User: The target is a NusB/RsmB/TIM44 domain-containing protein from Alphaproteobacteria.

Target: MKQNEALQNPRVIVVQKLYGHHLNKDSEIIFPKHRYKKFIKDVVNGVIERKELIQDLIDKELKDDINENKTELMIKLMIMAAIYEFMFMHKTPIKVVISEYLKVADFFVQESQKGFLNAILEKASKVSRDEKE

Starting binder: MSRLGRFFSSEDLWAEDMQKLVEKFLSLGTPEEREELLRLAEELESASSKEEFWERFRELDRLFEKIKERTKRERRQ

Model: All structures and binding outcomes here are computed predictions, not experimental measurements.

User: What do K24H, F57Y and F64P do to the binder?

Model: Lys24 hydrogen-bonds to target Leu23 and Asn24, Phe57 touches target Tyr19 and Met74, and Phe64 meets target Leu23. The mutant is predicted to bind far worse, with no reliable pose. Proline may disrupt helix 4, though the effects cannot be separated.

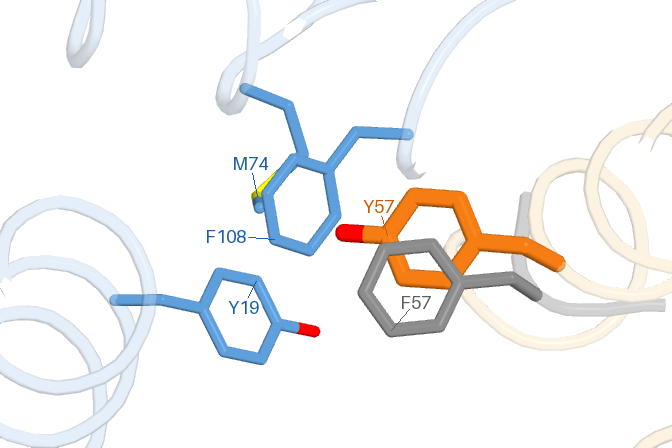
F57Y overlaid on the earlier pose, with the old side chain gray, the new orange, and target Tyr19, Met74 and Phe108 blue. Dashes in these pictures mark polar contacts in a single prediction; the description keeps to bonds found in a majority of the models.

User: What about M18Y, W54L and K68S?

Model: Met18 grazes target Tyr19, Trp54 covers target Phe107 through Gln110, and Lys68 lies near target Lys25. Computed binding barely moves, so the baseline stays. Leu54 keeps most of tryptophan's contacts, perhaps enough, while Tyr18 and Ser68 make no lasting ones.

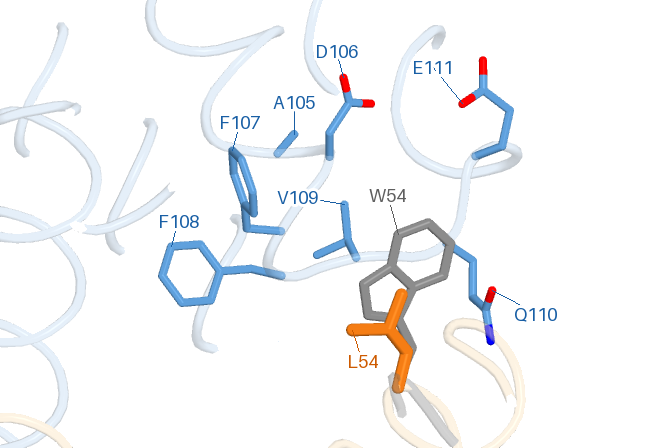
W54L beside target Phe107 through Gln110.

User: And F8L, W54Y and E65L?

Model: Phe8 has no steady partner, Trp54 covers that same patch, and Glu65 brushes target His22 and Leu23. This mutant is predicted to bind better and becomes the baseline. Tyr54 hydrogen-bonds to the backbone of target Asp106, and binder Trp14 gains target Met74. Neither leucine makes much contact, so the new bond is a plausible but unisolated cause.

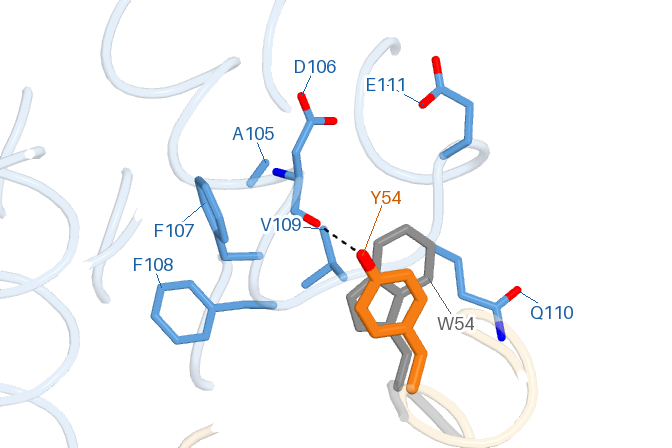
W54Y beside target Asp106 through Gln110.

User: How does L13S fare?

Model: Leu13, at the start of helix 2, rests against target Pro32. Computed binding goes up sharply, and the mutation is kept. Ser13 hydrogen-bonds to target Glu5 and Lys17, and its backbone also bonds to Glu5. A small hydroxyl group probably suits these charged neighbors better than a hydrocarbon.

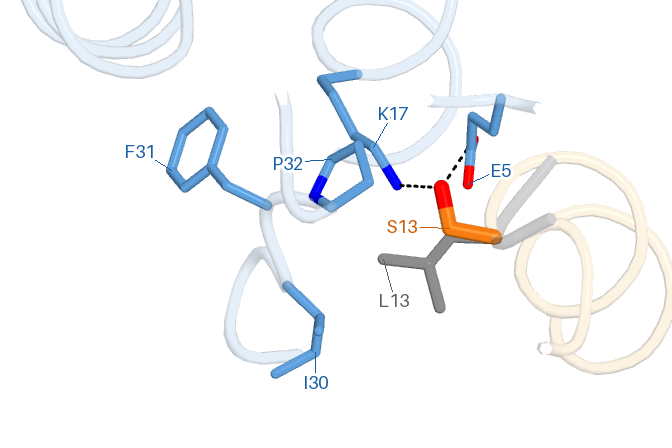
L13S among target Glu5, Lys17 and Pro32.

User: What of D12N, D17Q, E55L and R58H?

Model: Asp12 sits against target Glu5, and Glu55 grazes target Gln110. Asp17 and Arg58 form salt bridges with target Lys17 and Glu72, respectively. The mutant is a far poorer predicted binder. Gln17 bonds to the backbone of target Gln16 and His58 touches target Glu72, but both bridges disappear, a likely cost.

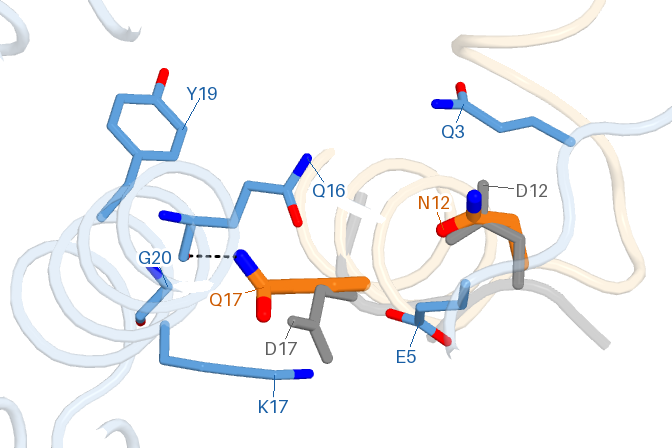
D17Q and D12N near target Glu5, Gln16 and Lys17.

User: And L8G, D12N, S13E and L21Q?

Model: Leu8 lacks steady contacts, Asp12 and Ser13 engage target Glu5, and Leu21 touches target Tyr19 and Leu23. Computed binding goes down steeply, leaving no dependable pose. Glu13 may repel target Glu5, and Gln21 may weaken hydrophobic packing.

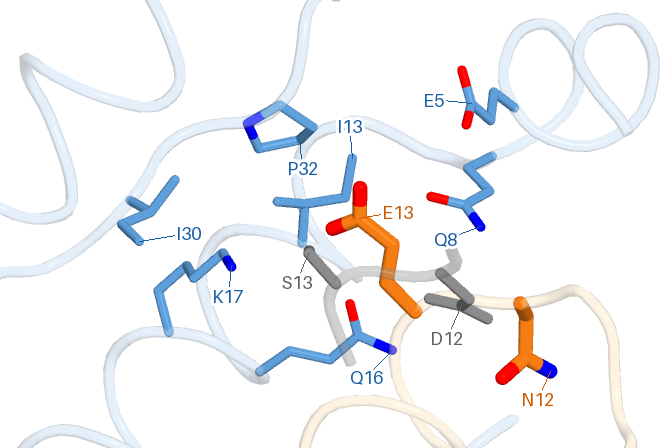
S13E and D12N near target Glu5 and Lys17.

User: What does D17G do alone?

Model: Asp17, in helix 2, pairs with target Lys17. The mutation is predicted to be very damaging, and the binder cannot be placed reliably. Glycine cannot form the salt bridge and may also loosen the helix.

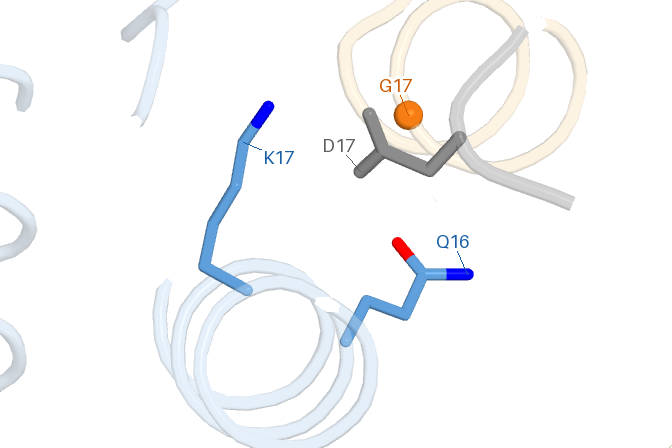
D17G beside target Gln16 and Lys17.

User: How about D12T, F25H, D61S and K68H?

Model: Asp12 and Lys68 sit near like charges, target Glu5 and Lys25. Phe25 touches target Leu23, and Asp61 hydrogen-bonds to target Tyr19. The mutant is superior by the score, and all four mutations carry forward. Thr12 touches target Gln3 and Glu5, both histidines meet target Leu23, and Ser61 preserves the hydrogen bond, although binder Lys24 loses its bond to the target backbone. Reduced repulsion may explain the gain.

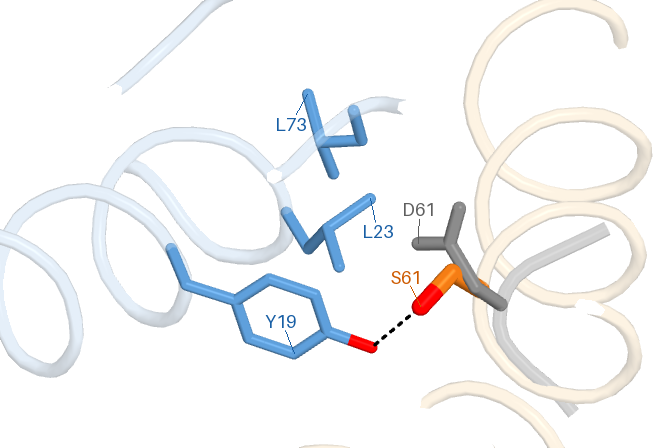
D61S beside target Tyr19, Leu23 and Leu73.

User: What happens with F57M?

Model: Phe57, in helix 4, now nestles against target Tyr19, Met74 and Phe108. The mutant is predicted to bind far worse and has no trustworthy pose. Flexible methionine probably fits this hydrophobic site less well than a flat ring.

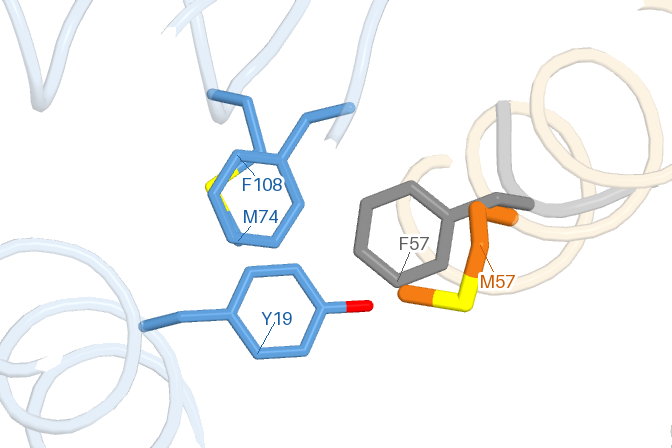
F57M overlaid on the earlier pose, with target Tyr19, Met74 and Phe108.

User: And K20A, L21F, F64S and L65Y?

Model: Lys20 grazes target Ser27 and Ile30, Leu21 and Phe64 touch target Tyr19 and Leu23, and Leu65 meets target Leu23 and Leu73. The result is far inferior by the score, its pose uncertain. Resizing three hydrophobic side chains may spoil the fit around target Leu23.

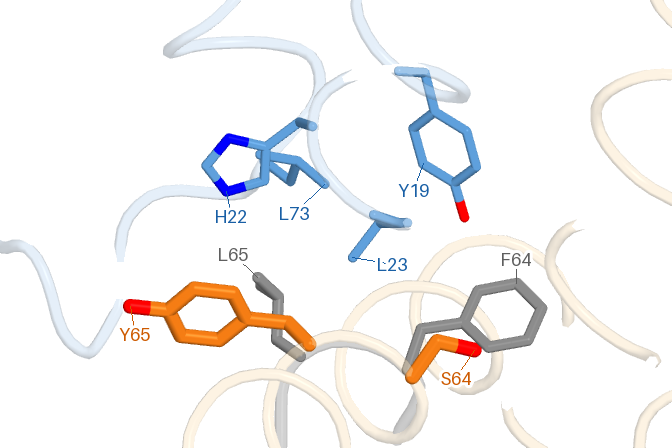
L65Y and F64S overlaid on the earlier pose, with target Tyr19, Leu23 and Leu73.

User: What about W14F, D17K and K24Y?

Model: Trp14 contacts target Glu5, Gln16 and Tyr19, Asp17 pairs with target Lys17, and Lys24 bonds to target Asn24. Computed binding falls heavily, and no clear pose emerges. Placing lysine opposite target Lys17 is one suspect.

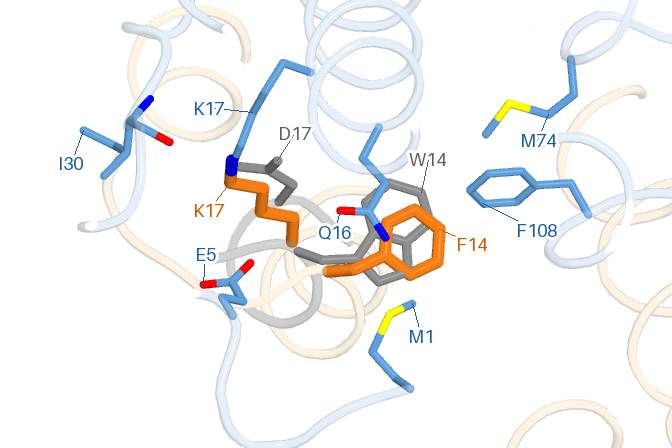
W14F and D17K near target Glu5, Gln16 and Lys17.

User: How do S10P, T12N, S13P and H68M fare?

Model: Ser10 has no steady partner, Thr12 touches target Gln3 and Glu5, Ser13 bonds to target Glu5 and Lys17, and His68 meets target Leu23. This is a poorer predicted binder. Asn12 and Pro13 now touch target Leu7 and Pro32, respectively, while Met68 adds target His22. The hydrogen bonds to target Glu5 vanish, plausibly because proline has neither a hydroxyl nor a backbone NH.

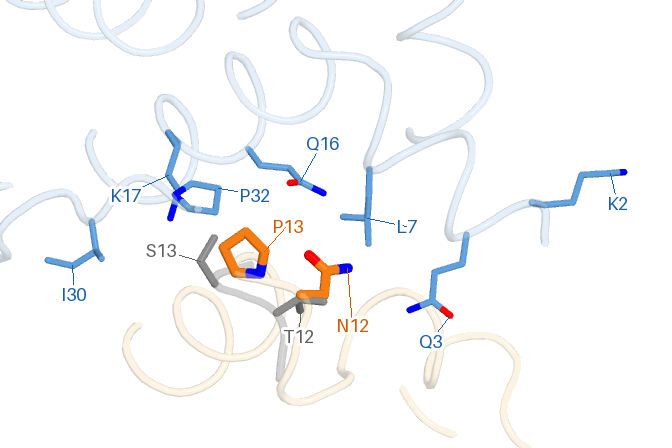
S13P and T12N near target Leu7, Lys17 and Pro32.

User: And F57S?

Model: Phe57 contacts target Tyr19, Met74 and Phe108. Serine is predicted to be highly damaging. It makes no lasting contact, the pose shifts, and binder Thr12 and Ser13 lose target Glu5, suggesting that the ring positions the whole binder.

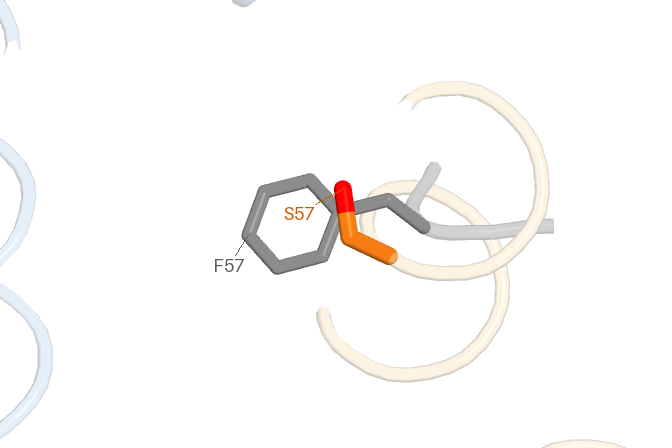
F57S, with the old binder overlaid on the new pose and no target residues drawn.

User: What does R58K do?

Model: Arg58 leans on target Glu72. The mutation is predicted to be tolerated, with little change, so the baseline keeps arginine. Lys58 makes the same contact, probably because it is also long and positive.

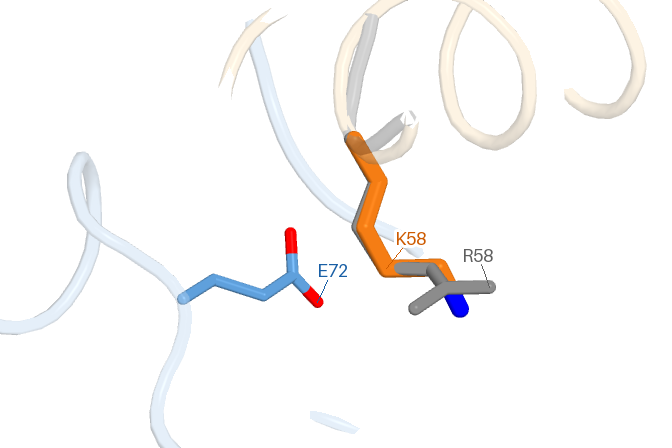
R58K beside target Glu72.

User: What of S13R, H25M, R58D and F64M?

Model: Ser13 bonds to target Glu5 and Lys17, His25 and Phe64 meet target Leu23, and Arg58 touches target Glu72. Computed binding drops greatly, without a reliable pose. Arg13 may crowd its site, and Asp58 may repel target Glu72.

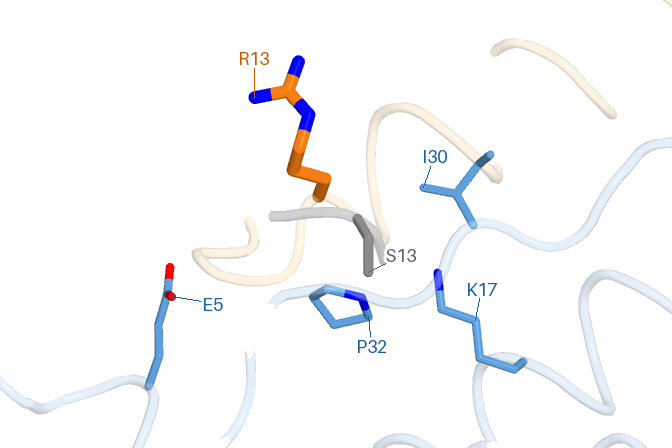
S13R among target Glu5, Lys17 and Pro32.

User: And the reversal, Y54W?

Model: Tyr54 bonds to the backbone of target Asp106 and touches target Phe108 through Gln110. The mutant is predicted to bind worse. Trp54 contacts only target Phe107 and Phe108, and binder Phe57 loses the latter, although binder Lys24 and Arg58 regain polar interactions. This isolates tyrosine's advantage, probably its hydroxyl, which tryptophan and leucine both lack.

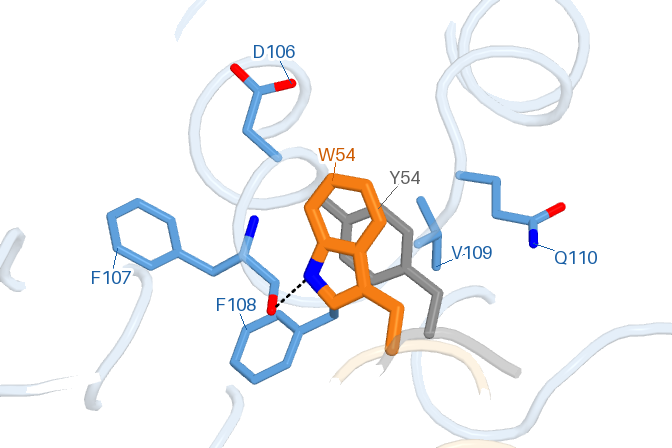
Y54W beside target Asp106 through Gln110.

User: How about S13D?

Model: Ser13 links target Glu5 and Lys17. Computed binding goes down. Asp13 forms a salt bridge with target Lys17 and touches target Pro32, but binder residues 12 through 14 lose their hold on target Glu5, probably through charge repulsion.

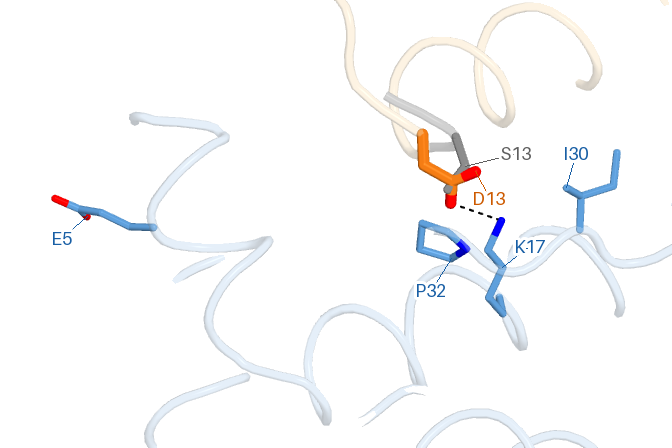
S13D among target Glu5, Lys17 and Pro32.

User: And E55R, F57Y and F64I?

Model: Glu55 grazes target Gln110, Phe57 meets target Tyr19, Met74 and Phe108, and Phe64 touches target Tyr19 and Leu23. The mutant is far inferior by the score, with no dependable pose to explain why. A hydroxyl may suit position 57 poorly, but both mutants carrying F57Y also replace Phe64.

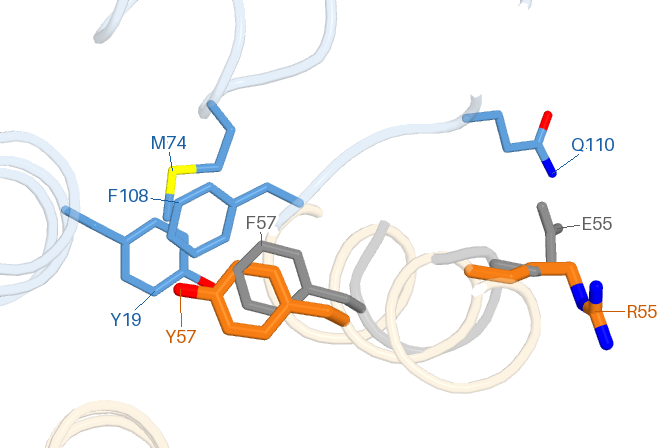
F57Y and E55R overlaid on the earlier pose, with target Tyr19, Met74, Phe108 and Gln110.

User: Which design is best overall?

Model: The baseline carrying F8L, D12T, L13S, F25H, W54Y, D61S, E65L and K68H. It has a confidently modelled interface and is predicted to bind far better than the starting binder.

Final binder: MSRLGRFLSSETSWAEDMQKLVEKHLSLGTPEEREELLRLAEELESASSKEEFYERFRELSRLFLKIHERTKRERRQ

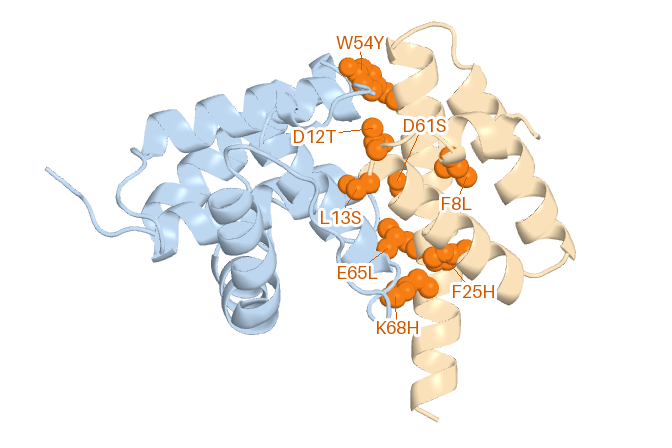
The final complex, with the target pale blue, the binder pale orange and the changed side chains as orange spheres.

User: What does this target want from a binder?

Model: Single mutations give the clearest evidence. The predictions favor a small, neutral hydrogen-bonding residue, Ser13, between target Glu5 and Lys17, and an acidic Asp17 facing that lysine. They also favor aromatic Phe57 against target Tyr19, Met74 and Phe108, and Tyr54 reaching the backbone of target Asp106. Either arginine or lysine serves at binder position 58, beside target Glu72.

Less directly, they favor keeping binder Trp14, Leu21, Phe64 and Leu65 as hydrophobic cover around target Tyr19 and Leu23, with hydrogen bonds from Ser61 to target Tyr19 and from Lys24 to target Asn24. They disfavor leucine or aspartate at binder position 13, glycine at 17, and methionine or serine at 57. The combined mutants also suggest avoiding prolines in the contacting helices and like charges facing across the interface.